# A minibinder against side tail fibre repeat 2 of bacteriophage lambda Stf

The starting design was a 68-residue minibinder that laid two helices across strands and loops of its target, side tail fibre repeat 2 of the bacteriophage lambda protein Stf.

Target sequence: MATTVYKVLAQTGSSGSTGNGSATLTAVTNTNLYTVPSATSAILSTIIICNQASAAATYRIAIRPAGAAVATQHWIVYGATVAASDSTALTLGITLATTDVVTVYASAATMSFSLYGTELS

Starting binder sequence: SRIPGLSEAQHERHVRIMLDALARMLAKRPSPGKRRRLIRLYRRALRRHYASPEHERRGEAEFERIVS

The predicted pose of the binder on its target:
């Protein structure tokens, strides 16, 4: 394997974001978490979804090939729940191409998303 | 082996996503060395997502078409 260390590729929450193409999270709004850089394939290992609210909240995750406008086939999670003050992890194990976009949606601004993986360029 | 926690439909969707991504990466005509690395990377990822032997047969056939 050319790369042996997985790292945080992107994170977003209501107070800010890090990662290529990421935007600060806005509730009830499709928010871009990560864009695969030019000339790169990205290995997406895990997304961790954290809900800091005292009430359950829901989330969606879309994978948009080459950043195409959101369409129904892009959603790989649509309305799954994270309990109050809890988190969940989704193991992906997928590899994406340059300019592909991971887009998230949170029902509450108190949610955050962390994407782990590595890049091959 | 299959990645735990994903339904059959999610596995099928992930395979479609990766085959399309590989096709787009190879269409950029990477160097021979990078091409070999991409093919190896995607094949490994795909094998974790085939939902059935029939799905594997179809997916591998499309993979071979893409890399030929």
């Amino acid at each position: 394997m050319a790369t042996t260390v997985y790292k945080v590729l992107a994170q977003t929450g209501s107070s800010g974001s890090t990662g290529n193409g990421s935007a600060t999270l806005t509730a009830v709004t499709n928010t871009n978490l990560y864009t695969v850089p030019s000339a790169t394939s990205a290995i997406l290992s895990t997304i961790i979804i954290c809900n800091q609210a005292s009430a359950a909240a829901t989330y969606r995750i879309a994978i948009r090939p080459a950043g195409a406008a959101v369409a129904t086939q892009h959603w790989i999670v649509y309305g799954a729940t994270v309990a109050a003050s809890d988190s969940t992890a989704l193991t992906l194990g997928i590899t994406l191409a340059t300019t592909d976009v991971v887009t998230v949606y949170a029902s509450a601004a108190t949610m955050s998303f962390s994407l782990y993986g590595t890049e091959l360029s | 082996s299959r990645i735990p926690g994903l339904s059959e439909a999610q596995h099928e969707r992930h395979v479609r996503i990766m085959l399309d991504a590989l096709a787009r990466m190879l269409a950029k005509r990477p160097s021979p060395g990078k091409r070999r690395r991409l093919i190896r990377l995607y094949r490994r990822a795909l094998r974790r997502h085939y939902a059935s032997p029939e799905h594997e047969r179809r997916g591998e056939a499309e993979f071979e078409r893409i890399v030929s």

On binder helix 1, H14, I17, M18 and A21 covered a hydrophobic patch formed by target I63, I76, I94 and L96, and R24 made a salt bridge with target D100. On helix 2, L41 and Y42 met target T95, while H49 hydrogen-bonded to the target backbone at L92 and G93. All structures and binding changes here were computed, not measured.

## H14E/L41I

With H14E/L41I, predicted affinity fell below that of the starting design, which remained the running best. H14 had rested on target I76 and I94, and L41 on target I43, T95 and L120. The mutant could not be placed reliably. A carboxylate between isoleucines was a plausible cost, as was beta branching in helix 2.

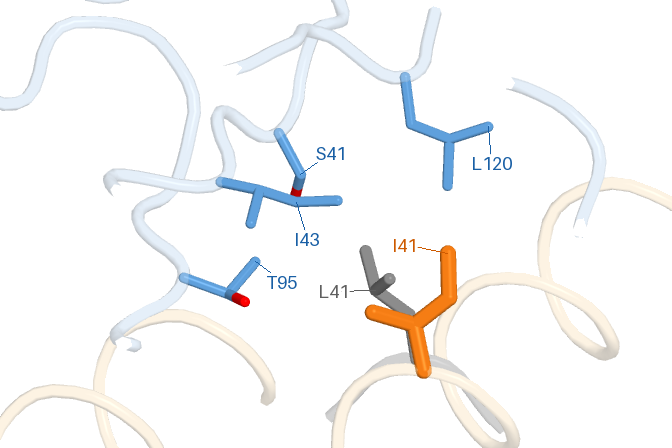
Close-up of L41I with target S41, I43, T95 and L120, showing the old side chain in gray, the new in orange and target residues in blue. Here and below, any dashes link polar atoms that lie close in one sampled model; the text goes by what most predictions agree on, which may be fewer bonds.

## M25V/K34F

The predicted effect of M25V/K34F on binding was detrimental. M25 had reached from helix 1 to target T40, A97 and T98, and K34 from helix 2 to the backbone of target A39. No dependable pose emerged. Valine may have been too short, and a phenylalanine side chain cannot supply lysine's hydrogen bond.

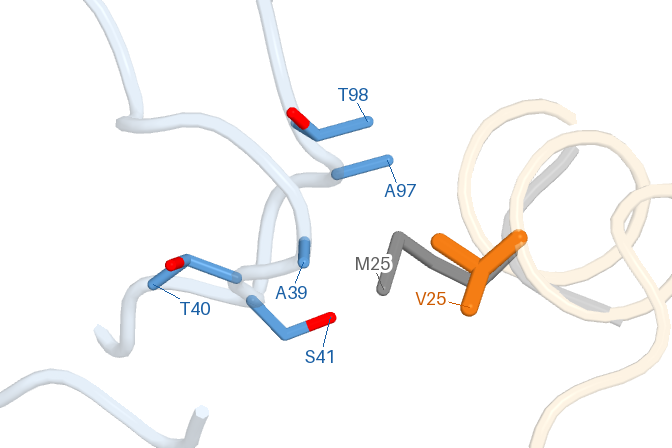
M25V with target T40, A97 and T98.

## R13S/H14Y/A45S/R48M

The R13S/H14Y/A45S/R48M mutant was predicted to be a far stronger binder than the running best, and all four replacements were carried forward. Y14 kept histidine's contacts with target I76 and I94 and added L92. On helix 2, S45 hydrogen-bonded to target T95, which alanine had only grazed, while M48, like arginine, merely brushed target G93.

S13 gave up arginine's contacts with target Q73, and Q10, M25 and K28 also lost contacts. Broader aromatic packing and a well-placed hydroxyl probably outweighed these losses, although no replacement was tested alone.

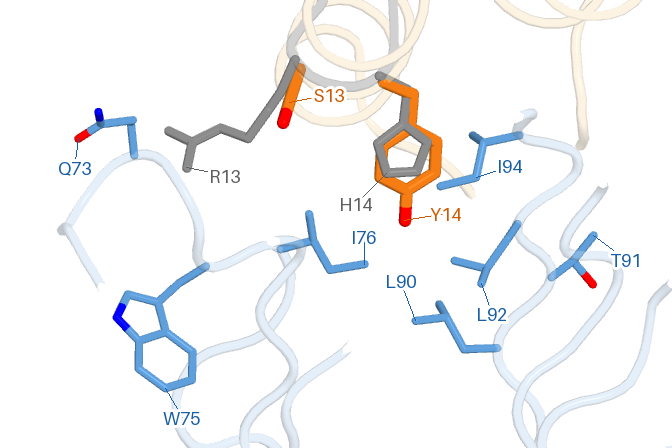
H14Y and R13S with target Q73, I76, L92 and I94.

## I17A/S45N

Against the new running best, I17A/S45N was far weaker in predicted binding and had no credible pose. Alanine probably could not reach target I63 as I17 had. The larger amide of asparagine may also have fitted poorly where S45 had bonded to target T95.

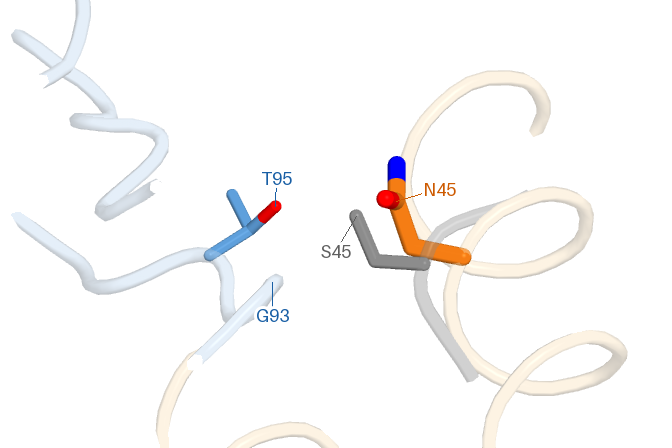
S45N with target G93 and T95.

## I3Y/A21L/R24F/H49N

Recognition of the target was predicted to deteriorate sharply with I3Y/A21L/R24F/H49N. The binder moved to a different pose, with Y3 on target E119, L21 and F24 by target Q52, and N49 on target V8. Losing the R24 salt bridge to target D100 and the H49 bonds to the target backbone may have dislodged it. The new contacts evidently did not compensate.

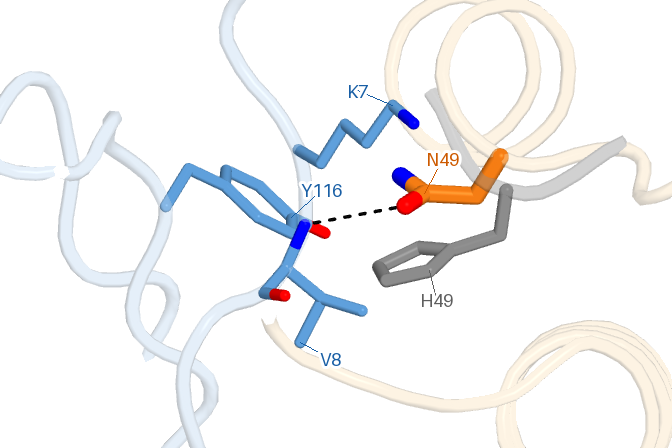
H49N with target K7, V8 and Y116.

## A21L/S45A/M48I/H49Q

Modelled target engagement with A21L/S45A/M48I/H49Q was greatly reduced relative to the running best, and the binder's placement was uncertain. S45A removed the hydroxyl that had bonded to target T95, while leucine may have crowded the site of A21 against target L96 and A97. Flexible glutamine may also have failed to reproduce histidine's bonds to the target backbone.

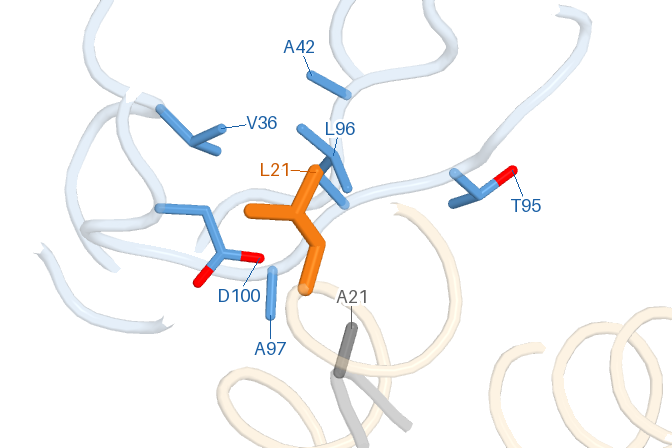
A21L with target T95, L96, A97 and D100.

## I3Y

With I3Y alone, predicted affinity fell steeply. I3, in the binder's N-terminal loop, had leaned on target T91, and the tyrosine mutant yielded no trustworthy complex. That modest contact did not explain so large a loss.

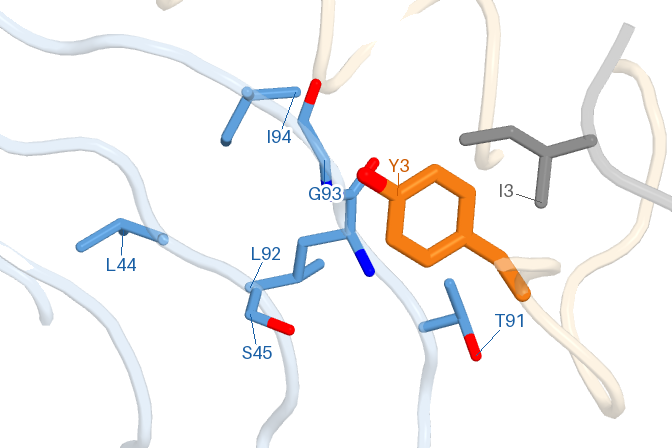
I3Y with target T91, L92, G93 and I94.

## Q10V

The computed effect of Q10V on binding was about neutral, and it was not kept. Neither glutamine nor valine at this helix 1 position held a steady contact with the target, which probably explained the tolerance. Binder K28 regained contact with target T98, without evident benefit.

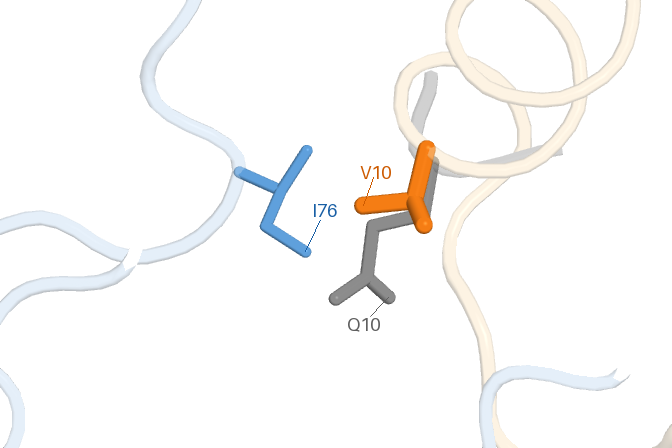
Q10V with target I76.

## I17Y

The I17Y mutant was predicted to be a far weaker binder than the running best, with no reliable pose. Isoleucine had fitted against target I63, and a long ring with a polar tip was probably a poor match for that aliphatic contact.

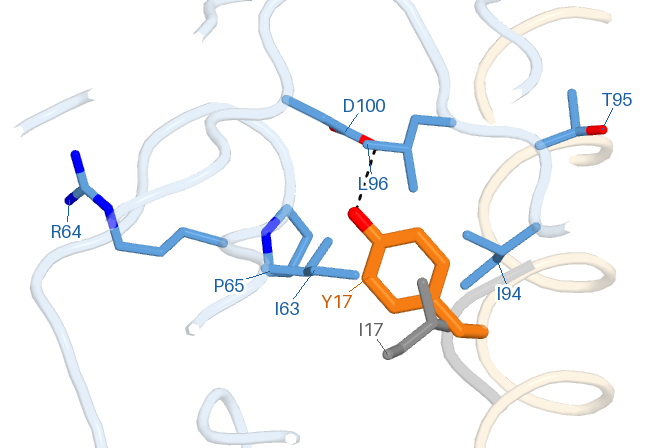
I17Y with target I63, P65, I94, L96 and D100.

## I17Y/L41Q

Compared with the running best, I17Y/L41Q was far weaker in modelled binding. Y17 touched target I63, P65, I94 and L96 and hydrogen-bonded to D100. However, Y14 lost target L92, and A21 lost target L96 and A97, suggesting that the ring propped helix 1 away from the surface. Polar Q41 kept target I43 but lost T95 and L120. Richer contacts at one residue did not make a better interface.

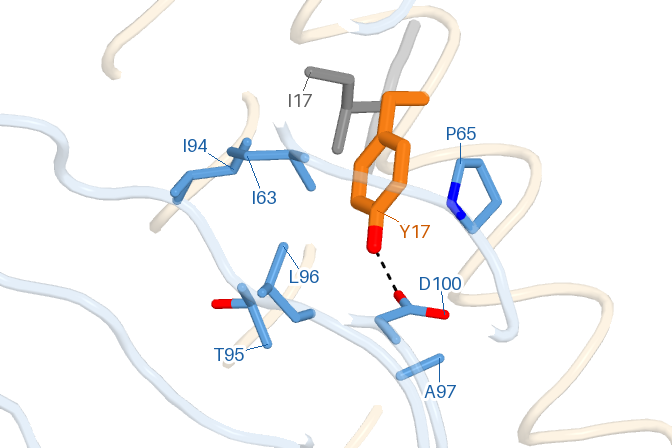
I17Y with target I63, P65, L96, A97 and D100.

## Y14K/D20A/R37N/L41I

Predicted recognition deteriorated severely with Y14K/D20A/R37N/L41I, and no convincing complex formed. Binder D20 and R37 had made little or no contact. The likelier causes were a charge replacing the ring on target I76, L92 and I94, and a reshaped side chain against target I43 and L120.

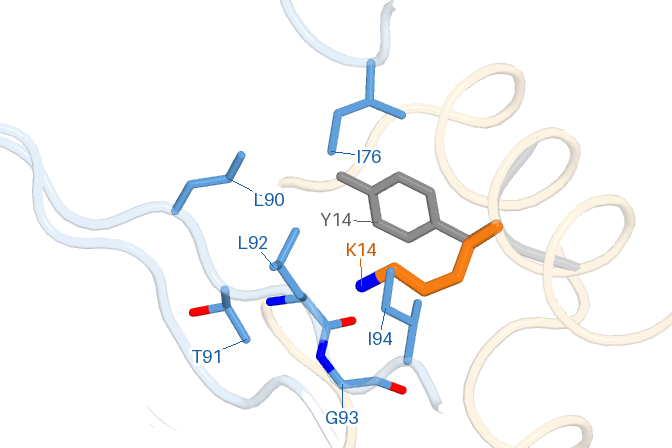
Y14K with target I76, L92 and I94.

## I3Y/I17H/M18S/A21H

With I3Y/I17H/M18S/A21H, computed engagement was much reduced relative to the running best, and the pose was unresolved. Besides altering the loop, this mutant put polar groups where I17 had met target I63, M18 target I94 and T95, and A21 target L96 and A97. That probably spoiled the hydrophobic face of helix 1.

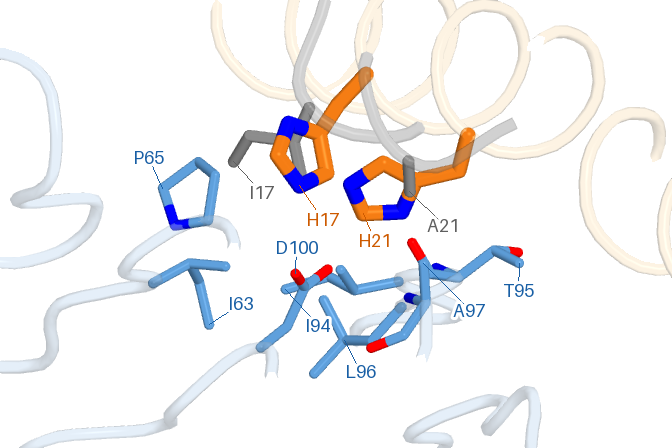
A21H and I17H with target I63, I94, L96 and A97.

## I3Y/S13M

With I3Y/S13M, predicted affinity rose, and the pair joined the running best. M13 settled onto target I76, which serine had scarcely reached, and Y3 spanned target T91 and G93. Y14 gained a hydrogen bond to the backbone of target T91 but lost its contact with I76, and H49 lost its packing against target I94.

Since I3Y alone had fared badly, S13M accounted for the reversal, perhaps by anchoring helix 1 with a longer nonpolar side chain. Whether Y3 helped in this setting or was merely tolerated remained unknown.

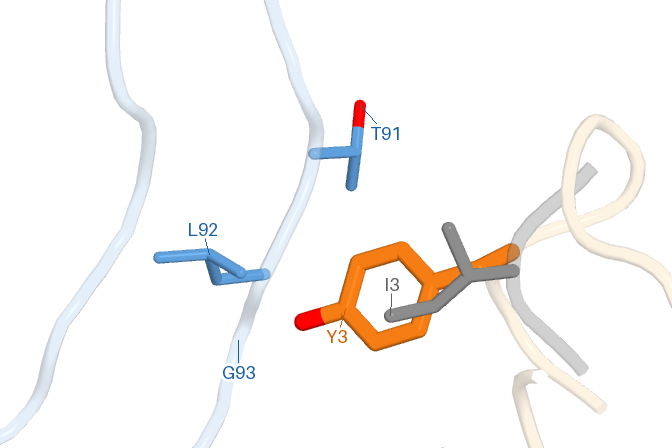
I3Y with target T91, L92 and G93.

## Y3S/M25Q/K34R/L41P

The predicted effect of Y3S/M25Q/K34R/L41P was strongly detrimental, and no firm placement emerged. Proline probably distorted helix 2 just where leucine had met target I43, T95 and L120. Removing the Y3 ring from target T91 and G93 may have added to the loss, and the roles of the other two replacements could not be separated.

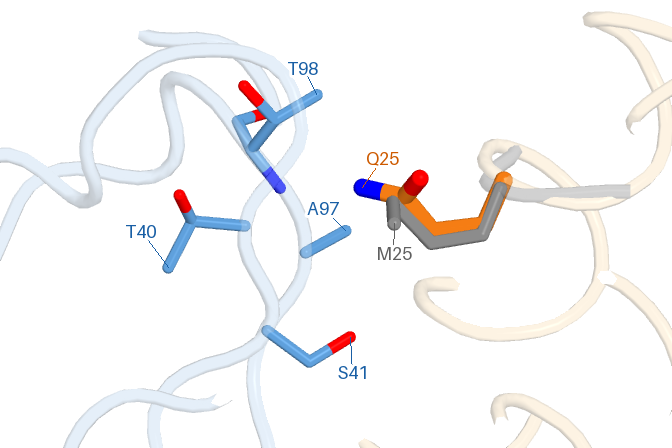
M25Q with target T40, S41, A97 and T98.

## M25E

The M25E mutant was predicted to be a stronger binder than the running best and took its place. E25 stayed against target A97 but let go of T98, and binder Y42 gained a hydrogen bond to the backbone of target A97. Meanwhile, A21 and K28 lost their packing. Glutamate formed no salt bridge with the target, so a small resettling of the helices may have been responsible, although the contacts explained the gain only partly.

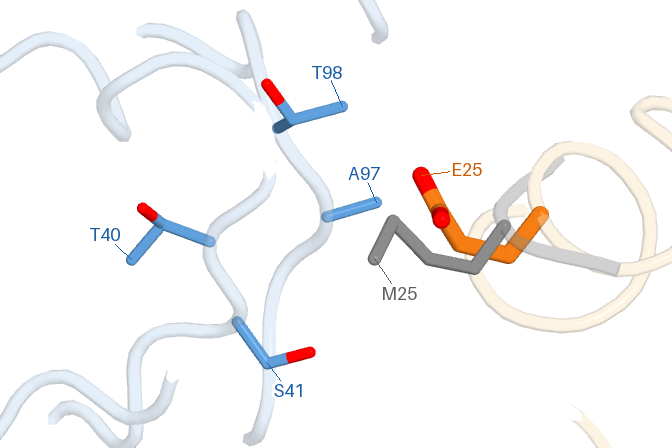
M25E with target T40, S41, A97 and T98.

## E25F/H49N

Set against this running best, E25F/H49N was far weaker in predicted binding and could not be positioned with confidence. Asparagine may have been too short to reach the backbone of target L92 and G93 as H49 had. Phenylalanine may also have been too bulky beside target A97.

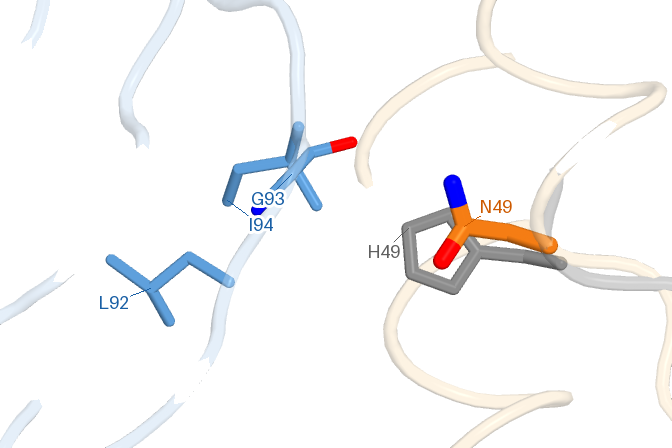
H49N with target L92, G93 and I94.

## Y14Q/M18F/K28R/L41M

Recognition was predicted to deteriorate greatly with Y14Q/M18F/K28R/L41M, which gave no dependable pose. Glutamine removed the ring covering target I76, L92 and I94, along with the hydroxyl that probably bonded to target T91. M18F and L41M stayed hydrophobic but changed the shapes presented to target T95. K28 had only skimmed target T98 and probably mattered least.

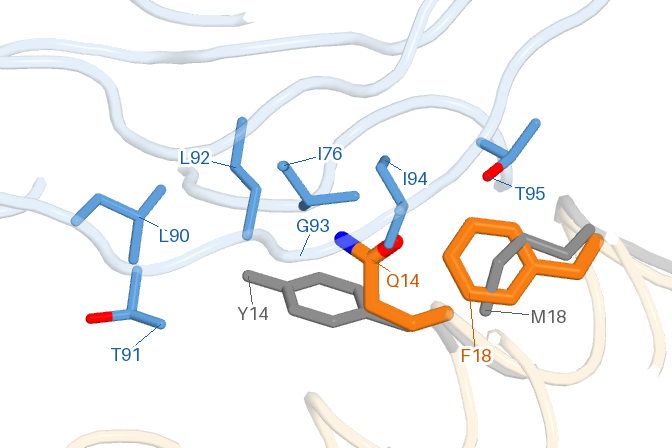
Y14Q and M18F with target I76, T91, L92, I94 and T95.

## M13F/M18H

Predicted engagement with M13F/M18H was far below that of the running best, and the bound arrangement was uncertain. Flexible methionines had fitted against target I76 from position 13 and target I94 and T95 from position 18. Rigid rings may have fitted less well, with histidine also bringing polarity to a largely nonpolar contact.

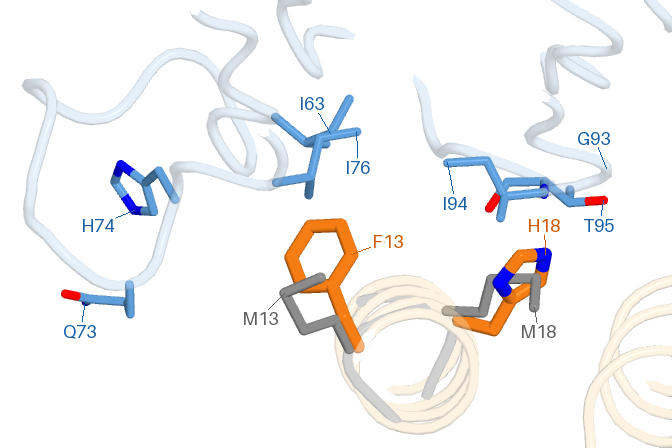
M13F and M18H with target I63, I76, I94 and T95.

## R13M/H14Y/A45S/R48M with I3Y/M25E

The best design overall was the M25E mutant, which differed from the start by I3Y/R13M/H14Y/M25E/A45S/R48M. It was predicted to bind far better than the starting design, through a confidently modelled interface.

Final binder sequence: SRYPGLSEAQHEMYVRIMLDALARELAKRPSPGKRRRLIRLYRRSLRMHYASPEHERRGEAEFERIVS

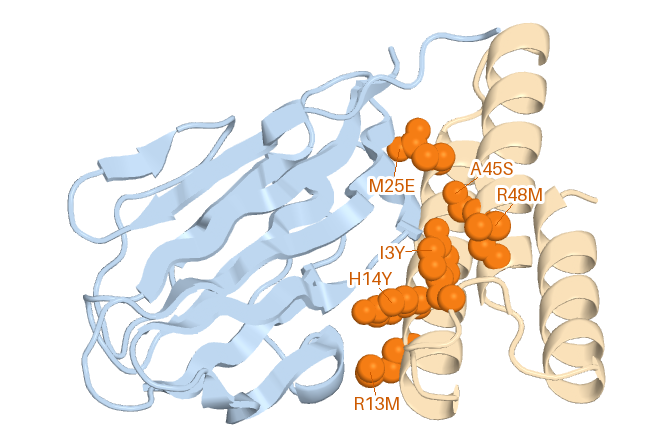
The whole final complex, with the target pale blue, the binder pale orange and the side chains that differ from the start as orange spheres.

## What the predictions favored

The predictions favored closely fitted hydrophobic side chains on helix 1: methionine at 13 on target I76, tyrosine at 14 across target I76, L92 and I94, isoleucine at 17 on target I63, and methionine at 18 on target I94 and T95. Toward the end of that helix, R24 paired with target D100, and glutamate was preferred to methionine at 25.

Helix 2 combined the packing of L41 on target I43, T95 and L120 with hydrogen bonds from S45 to target T95 and from Y42 and H49 to the target backbone. Y42 was never varied, and positions 14, 18, 21, 24, 41, 45 and 49 changed only alongside others, so their individual needs remained inferences.

The predictions disfavored tyrosine at 17, and tyrosine at 3 without M13. Mutants also fared poorly when they included a charge at 14, polarity or a ring at 18, bulk at 21, or a replacement of L41, S45 or H49.